# Fitting an antibody to a polar bacterial surface

How does an antibody grip a surface that water already suits? This site on a bacterial polymer-forming cytoskeletal protein is rich in threonine, asparagine and glycine, with scattered charges and little greasy area. A binder must repay the cost of displacing water through close fit and well-placed polar groups.

Target sequence: MRTVLLLGSIAWMALPLPAQVLTNNGAMLFLNTGATMVVNGDVQQQASGTLQLQPSTTLQVSGNVTITSGQLQLNGDAFMQVTGNMTVGPTATVDRAANGTLEVHGTFNNQGTVTNHGTVEVGPP

Starting antibody Fv: VH: EVQLVESGGGLVQPGGSLRLSCAASGFTYDDYTDHWVRQAPGKGLEWVASIYSLDGDTYYADSVKGRFTISADTSKNTAYLQMNSLRAEDTAVYYCARVDYSYDDVKFYWGQGTLVTVSS VL: DIQMTQSPSSLSASVGDRVTITCRASQSVFNHLAWYQQKPGKAPKLLIYSASRLESGVPSRFSGSRSGTDFTLTISSLQPEDFATYYCQQYRNFEWTFGQGTKVEIK

Predicted structure:
Amino acid sequence: MRTVLLLGSIAWMALPLPAQVLTNNGAMLFLNTGATMVVNGDVQQQASGTLQLQPSTTLQVSGNVTITSGQLQLNGDAFMQVTGNMTVGPTATVDRAANGTLEVHGTFNNQGTVTNHGTVEVGPP
Amino acid sequence: EVQLVESGGGLVQPGGSLRLSCAASGFTYDDYTDHWVRQAPGKGLEWVASIYSLDGDTYYADSVKGRFTISADTSKNTAYLQMNSLRAEDTAVYYCARVDYSYDDVKFYWGQGTLVTVSS
Amino acid sequence: DIQMTQSPSSLSASVGDRVTITCRASQSVFNHLAWYQQKPGKAPKLLIYSASRLESGVPSRFSGSRSGTDFTLTISSLQPEDFATYYCQQYRNFEWTFGQGTKVEIK
Repeated sequence: MRTVLLLGSIAWMALPLPAQVLTNNGAMLFLNTGATMVVNGDVQQQASGTLQLQPSTTLQVSGNVTITSGQLQLNGDAFMQVTGNMTVGPTATVDRAANGTLEVHGTFNNQGTVTNHGTVEVGPP
Repeated sequence: EVQLVESGGGLVQPGGSLRLSCAASGFTYDDYTDHWVRQAPGKGLEWVASIYSLDGDTYYADSVKGRFTISADTSKNTAYLQMNSLRAEDTAVYYCARVDYSYDDVKFYWGQGTLVTVSS
Repeated sequence: DIQMTQSPSSLSASVGDRVTITCRASQSVFNHLAWYQQKPGKAPKLLIYSASRLESGVPSRFSGSRSGTDFTLTISSLQPEDFATYYCQQYRNFEWTFGQGTKVEIK
């Protein structure tokens, strides 16, 4: 299996909990090309960390995504889905390649910088 | 101009061996996968094997595990499929395909295929 | 293993008809799905990737859509050069799976 995940602050755990929090506290977190990651809960990025989705990756988050600071980067045709709300803080950036997809089913609250070479879809289909 | 060119097909007896090559030219990225896909006469497309350029990891369809080996020589920009213990059901046109993973997009490329015939 | 179930296996249509081909994944492949056209003796030709993105040089009468694990290729007005076999293919990972194909024949 080609899934490779580098986590700066979270160990891999198989938990029967209804919610999880993946916190990136200042690390460079990659989803390697072709990997899939499912977070059954929230994602929080802080302390100027980077979350980088390489081409043909998928990140599915069932809860909310908060990027307090640092960068979210979607490369190639990376696919990210947020079932809840997404918040981008005033010092945070989101950089999305033209063929990358960011689907936010809830509210997208951007107080920072979004560099978007294509379309960000907000709300349910 | 980007190209993938397969070679090495031919007629071989059951139980025999054959090595296919997929020579790539005109590509500038080092993040890619090479794939072998086969098509038996009158049948659909069937994935056979893949190799990822950056870590060299390999992947195989159950129908070929233990008999086929995919490999690559990055200095020659060429992927190989070593086919051992060949069977009649391995008769097919073998295509190589590459997915090039750029930061902007992904690009799919296909060769024109090489015929492998396994018969007595 | 991700299975791709494609329907119909064949259809007959006239020039100008709207043609719809469907593909269902046995588990989520998100939008990592491609559609190909293949004519006899030729390599597959990519039409659609990322479920709905049109490959460069492909006519706009081709379109793709996704609803969950269900994918649709639509040809809005069939042309003589569109009589061919069509395949879906998942690439969620490097272990690809193709649908069994749909042959589009002239009525």

All structures and binding outcomes here are computed predictions, not measurements. Numbering runs sequentially along each chain, and residues not assigned to VH or VL are the target's. Each round modifies the current lead, initially the starting Fv.

## Round 1: VH valine 106 to arginine

VH Val106, in CDR-H3, rests against the target's Asp77. What happens when it becomes arginine?

The mutation is predicted to diminish binding greatly and is dropped. No reliable pose emerges. Opposite charges attract, but this position may lack room for so long a side chain.

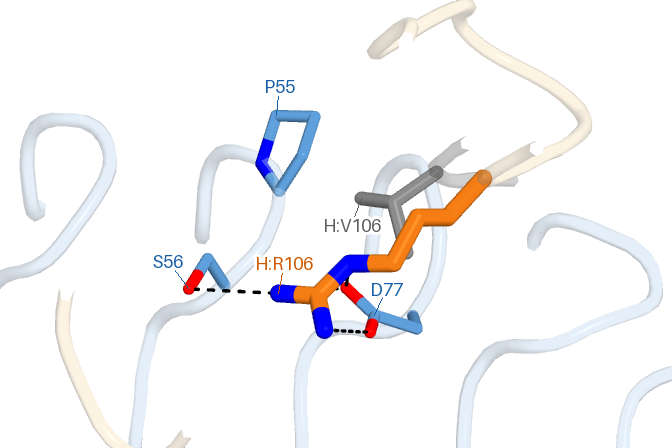
VH valine 106 to arginine near Pro55, Ser56 and Asp77, with the old side chain gray, the new one orange and target residues blue. Throughout, dashed lines are the polar contacts of just the one model drawn; the text follows the consensus of the predictions, so the two can differ.

## Round 2: VL phenylalanine 30 to leucine, tyrosine 49 to isoleucine and phenylalanine 94 to serine

VL Phe30 lies against Thr58, Gln60 and Phe79, VL Tyr49 grazes Asn99, and VL Phe94 covers Thr33 and Gly34. How do smaller side chains fare?

The variant ranks far lower and is discarded. The model cannot place it with confidence. Losing broad aromatic surfaces is a plausible cause, though no single mutation can be blamed.

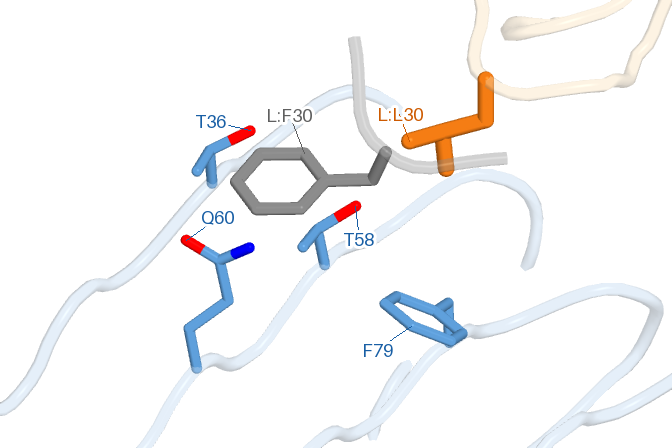
VL phenylalanine 30 to leucine beside Thr58, Gln60 and Phe79.

## Round 3: VH tyrosine 103 to lysine and aspartate 104 to tyrosine; VL phenylalanine 94 to histidine

VH Tyr103 contacts Asn75 and forms a backbone-to-backbone hydrogen bond with Gly76. VH Asp104 skims Gly76 and Ala97 to Asn99, while VL Phe94 covers Thr33 and Gly34. What does changing all three do?

The combination is computed to be unfavorable, so the starting Fv stays. Without a dependable pose, contacts cannot explain why.

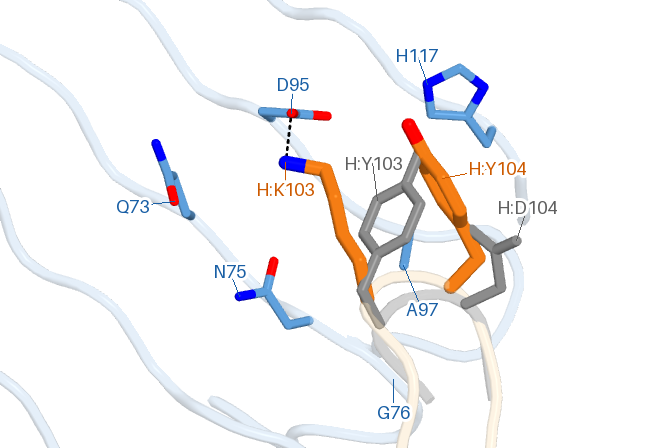
VH tyrosine 103 to lysine and aspartate 104 to tyrosine near Asn75, Gly76 and Ala97.

## Round 4: VH tyrosine 103 to lysine and phenylalanine 108 to tyrosine; VL histidine 32 to arginine

VH Tyr103 meets Asn75 and Gly76, and VH Phe108 has no stable target contact. VL His32, in CDR-L1, touches Ser56 and hydrogen-bonds to Thr58 and the Thr57 backbone. Which way does this set move the prediction?

The modelled interaction gets stronger, and this becomes the current lead. VL Arg32 preserves histidine's contacts while reaching Asp77 with a salt bridge and a hydrogen bond to its backbone. VH Lys103 keeps tyrosine's contacts, and VH Tyr108 stays off the target. Nearby, VL Arg53 trades a hydrogen bond to Asn99 for one to the Gly100 backbone. The new charge pair is the likeliest explanation, although it is not tested alone.

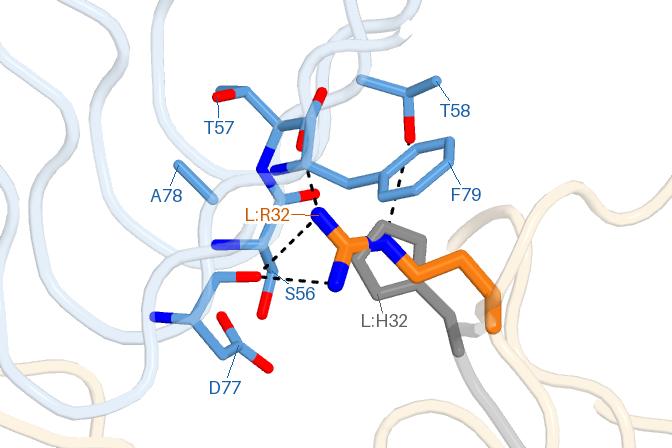
VL histidine 32 to arginine among Ser56, Thr57, Thr58 and Asp77.

## Round 5: VL tyrosine 49 to phenylalanine

In the current lead, the framework residue VL Tyr49 leans on Asn99 and hydrogen-bonds to it. What is its hydroxyl worth?

Removing it is predicted to boost binding, and the mutation is kept. VL Phe49 retains the packing without the hydrogen bond. Perhaps that bond never repaid the cost of stripping water from the hydroxyl.

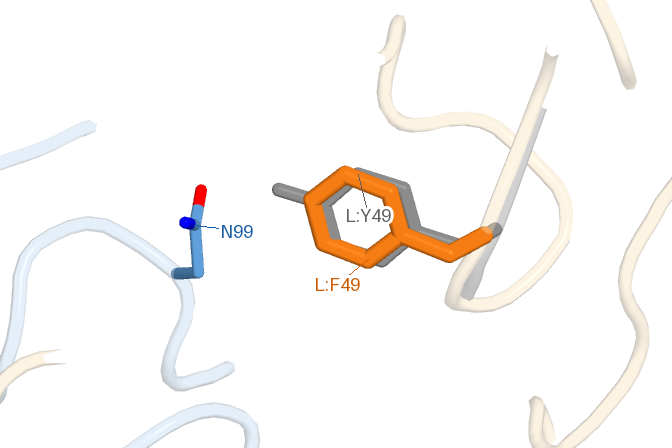
VL tyrosine 49 to phenylalanine beside Asn99.

## Round 6: VH lysine 103 to histidine; VL asparagine 31 to tyrosine and phenylalanine 49 to glutamine

VH Lys103 meets Asn75 and Gly76, VL Asn31 touches Phe79, and VL Phe49 rests on Asn99. How do the replacements compare?

This variant is far less likely to bind, by the model, and is set aside. VL Tyr31 adds contact with Thr101 and a hydrogen bond to Glu121, and VL Gln49 hydrogen-bonds to Asn99. However, VH His103 loses steady contact, and VL Phe30, Arg32 and Arg53 each give up an interaction. The new bonds may come at the expense of overall fit.

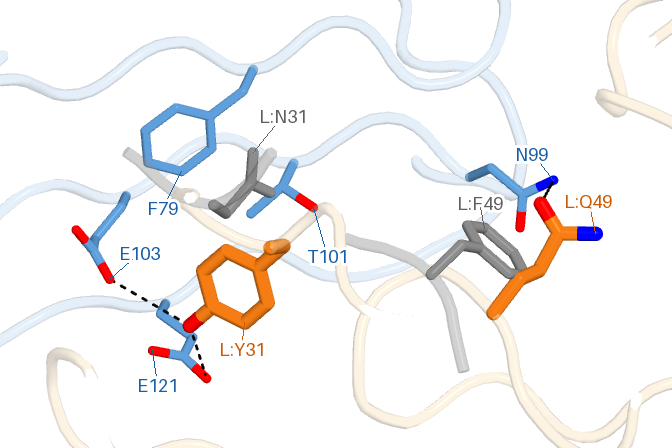
VL asparagine 31 to tyrosine and phenylalanine 49 to glutamine near Phe79, Asn99 and Glu121.

## Round 7: VH tyrosine 101 to aspartate

VH Tyr101 spans Thr33, Pro55 and Ser56. What follows when a short acid takes its place?

The modelled interaction gets much weaker, so tyrosine stays. VH Asp101 reaches only Pro55, and VL Arg32 stops packing against Asp77. The ring probably supplies coverage that a small side chain cannot, and a charge is costly to bury against this neutral patch.

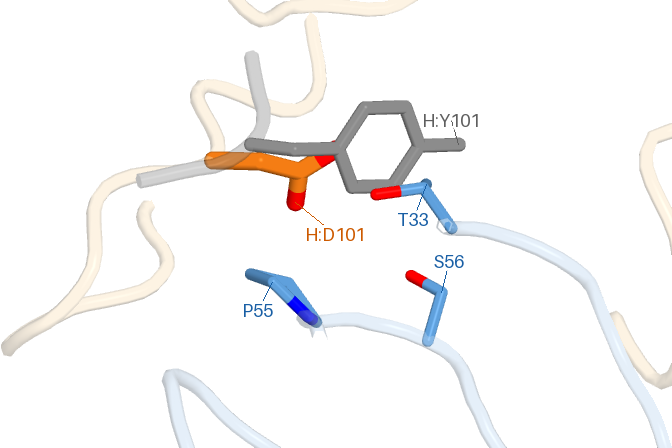
VH tyrosine 101 to aspartate beside Thr33, Pro55 and Ser56.

## Round 8: VH lysine 103 to histidine; VL arginine 32 to asparagine

VH Lys103 contacts Asn75 and Gly76, while VL Arg32 links Ser56, Thr57 and Thr58 with Asp77. How does this pair of mutations fare?

It ranks lower, leaving the current lead in place. VH His103 gains hydrogen bonds to Gln54 and Asn75 and touches Pro55, but VL Asn32 keeps only the bond to Thr58. Losing arginine's reach and salt bridge likely outweighs those gains.

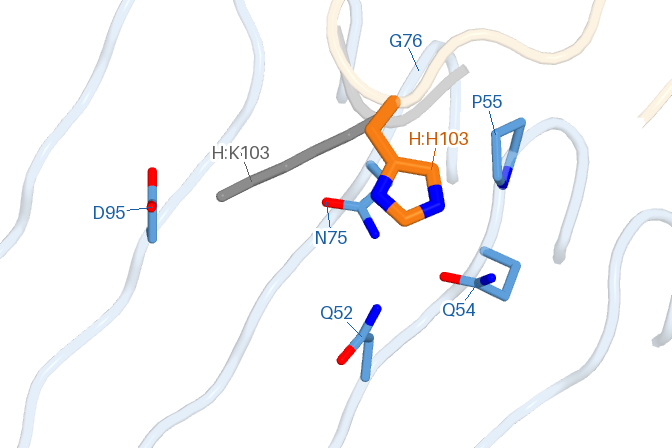
VH lysine 103 to histidine near Gln54, Pro55, Asn75 and Gly76.

## Round 9: VL tyrosine 91 to arginine and arginine 92 to leucine

In CDR-L3, VL Tyr91 brushes Asp77, and VL Arg92 just reaches Gly34 and Thr36. What comes of changing these marginal residues?

The pair is computed to be favorable and joins the current lead. VL Arg91 makes no lasting target contact, VL Leu92 lightly touches Gly34, Thr36 and Thr58, and VL Phe30 loses contact with Thr36. These contacts do not explain the gain.

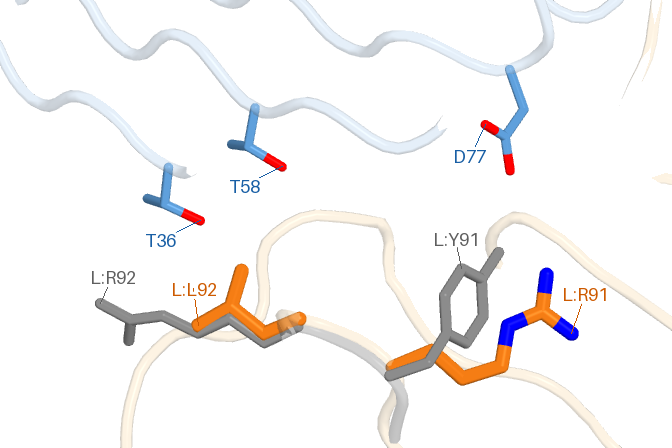
VL tyrosine 91 to arginine and arginine 92 to leucine near Thr36, Thr58 and Asp77.

## Round 10: VH aspartate 105 to proline; VL phenylalanine 94 to isoleucine

VH Asp105 hydrogen-bonds to Asn99, and VL Phe94 covers Thr33 and Gly34. What do two nonpolar replacements bring?

They are predicted to diminish binding sharply, and neither is kept. The pose becomes uncertain. Proline cannot make aspartate's side-chain bond and may distort CDR-H3, while isoleucine lacks a flat face; either could be responsible.

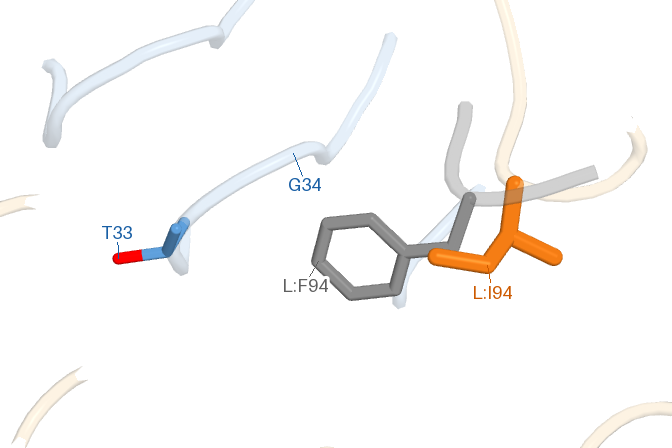
VL phenylalanine 94 to isoleucine near Thr33 and Gly34, with the variant overlaid on the current lead's pose.

## Round 11: VH aspartate 104 to tyrosine and valine 106 to lysine

VH Asp104 skims Gly76 and Ala97, and VH Val106 sits against Gly76 and Asp77. How does the model judge a ring and a positive charge here?

The modelled interaction gets weaker, and the pair is dropped. VH Lys106 forms a salt bridge with Asp77 but leaves Gly76, and VH Tyr104 only grazes Asn99. VL Arg32 loses its hydrogen bond to Thr58, suggesting that another cation at Asp77 may disturb the existing network.

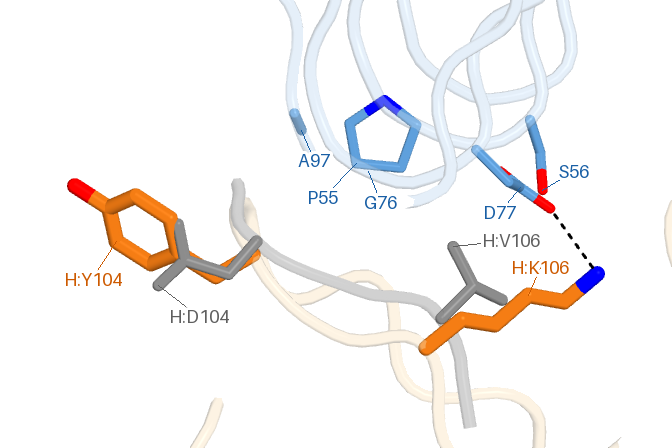
VH aspartate 104 to tyrosine and valine 106 to lysine near Gly76, Asp77 and Ala97.

## Round 12: VH valine 106 to threonine; VL serine 50 to glycine

VH Val106 sits against Gly76 and Asp77, and VL Ser50 lightly touches Asp77. What happens when one gains a hydroxyl and the other loses its side chain?

The variant is less likely to bind, by the model, and is not carried forward. VH Thr106 hydrogen-bonds to Asp77's side chain and backbone, but no longer lies against Gly76. VL Gly50 has no steady contact, and VL Arg32 loses its packing against Asp77. Snug nonpolar contact may matter more here than added bonds, though the glycine could also be responsible.

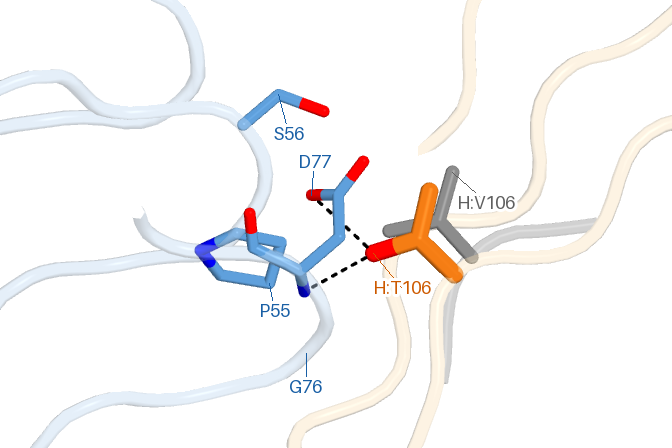
VH valine 106 to threonine beside Gly76 and Asp77.

## Round 13: VH tyrosine 52 to leucine and tyrosine 101 to glycine

VH Tyr52, in CDR-H2, presses on Thr33 and hydrogen-bonds to it, while VH Tyr101 spans Thr33, Pro55 and Ser56. What is the effect of replacing both rings?

The change is computed to be unfavorable, and both tyrosines stay. VH Leu52 merely brushes Gly8, and VH Gly101 scarcely reaches Pro55. VH Asp31 and Leu54 gain contacts at Thr33 and Asn32 respectively, but VH Asp105, VH Val106 and VL Arg32 lose some. The rings probably help seat the surrounding loops.

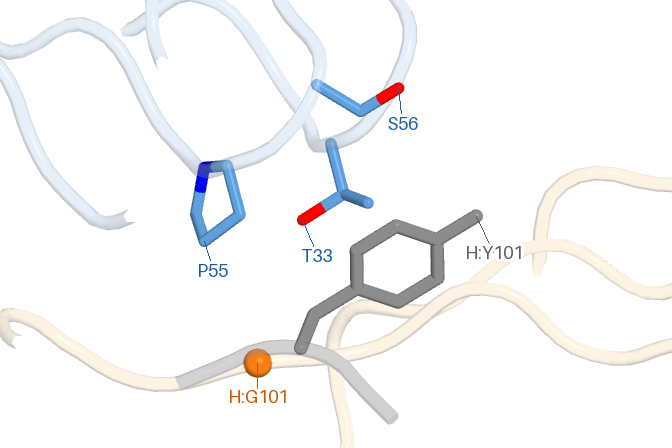
VH tyrosine 101 to glycine beside Thr33, Pro55 and Ser56.

## Round 14: VL asparagine 93 to tryptophan

VL Asn93 makes glancing contact with Gly34. What does a large ring do here?

The variant ranks about the same, so the current lead stands. VL Trp93 settles against Gly34, but VL Phe94 loses Thr33 and VL Arg32 stops packing against Asp77. Gains and losses appear to cancel.

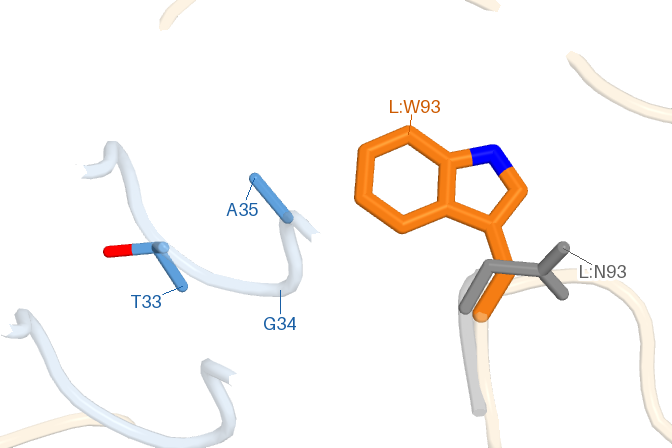
VL asparagine 93 to tryptophan near Thr33, Gly34 and Ala35.

## What this target wants from a binder

The best design combines the mutations of rounds 4, 5 and 9. It ranks far higher than the starting Fv, with moderate confidence in its predicted interface.

Final Fv: VH: EVQLVESGGGLVQPGGSLRLSCAASGFTYDDYTDHWVRQAPGKGLEWVASIYSLDGDTYYADSVKGRFTISADTSKNTAYLQMNSLRAEDTAVYYCARVDYSKDDVKYYWGQGTLVTVSS VL: DIQMTQSPSSLSASVGDRVTITCRASQSVFNRLAWYQQKPGKAPKLLIFSASRLESGVPSRFSGSRSGTDFTLTISSLQPEDFATYYCQQRLNFEWTFGQGTKVEIK

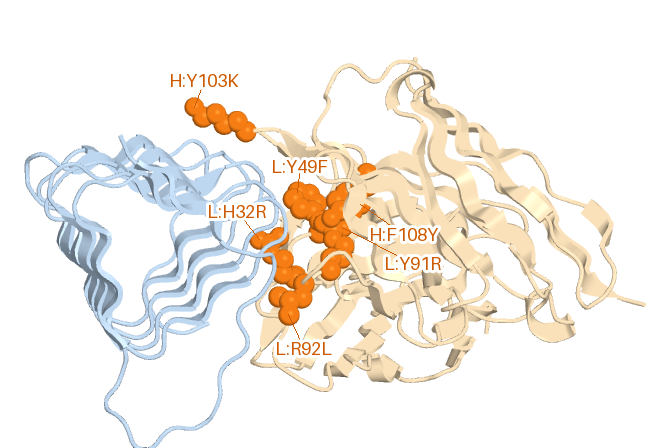
The final complex, with the target pale blue, the binder pale orange and side chains that differ from the start as orange spheres.

The predictions favor broad rings over the target's neutral patches, most clearly VH Tyr101 across Thr33, Pro55 and Ser56. VH Tyr52, VL Phe30 and VL Phe94 also appear useful, though each is only changed alongside other residues. Against Asn99, VL position 49 does better with phenylalanine than tyrosine.

Around Asp77, the model favors a long cation at VL 32 and a compact, nonpolar valine at VH 106. VH 103 bonds to Gly76 through its backbone and accepts tyrosine or lysine. The design also retains hydrogen bonds from VH Asp31 to Thr33, VH Asp105 to Asn99 and VL Arg53 to Gly100 and Thr101, plus the salt bridge from VL Arg66 to Glu103, though none is tested alone.

The predictions argue against shrinking the contact rings, putting a long cation at VH 106, or adding hydrogen bonds at the expense of existing packing.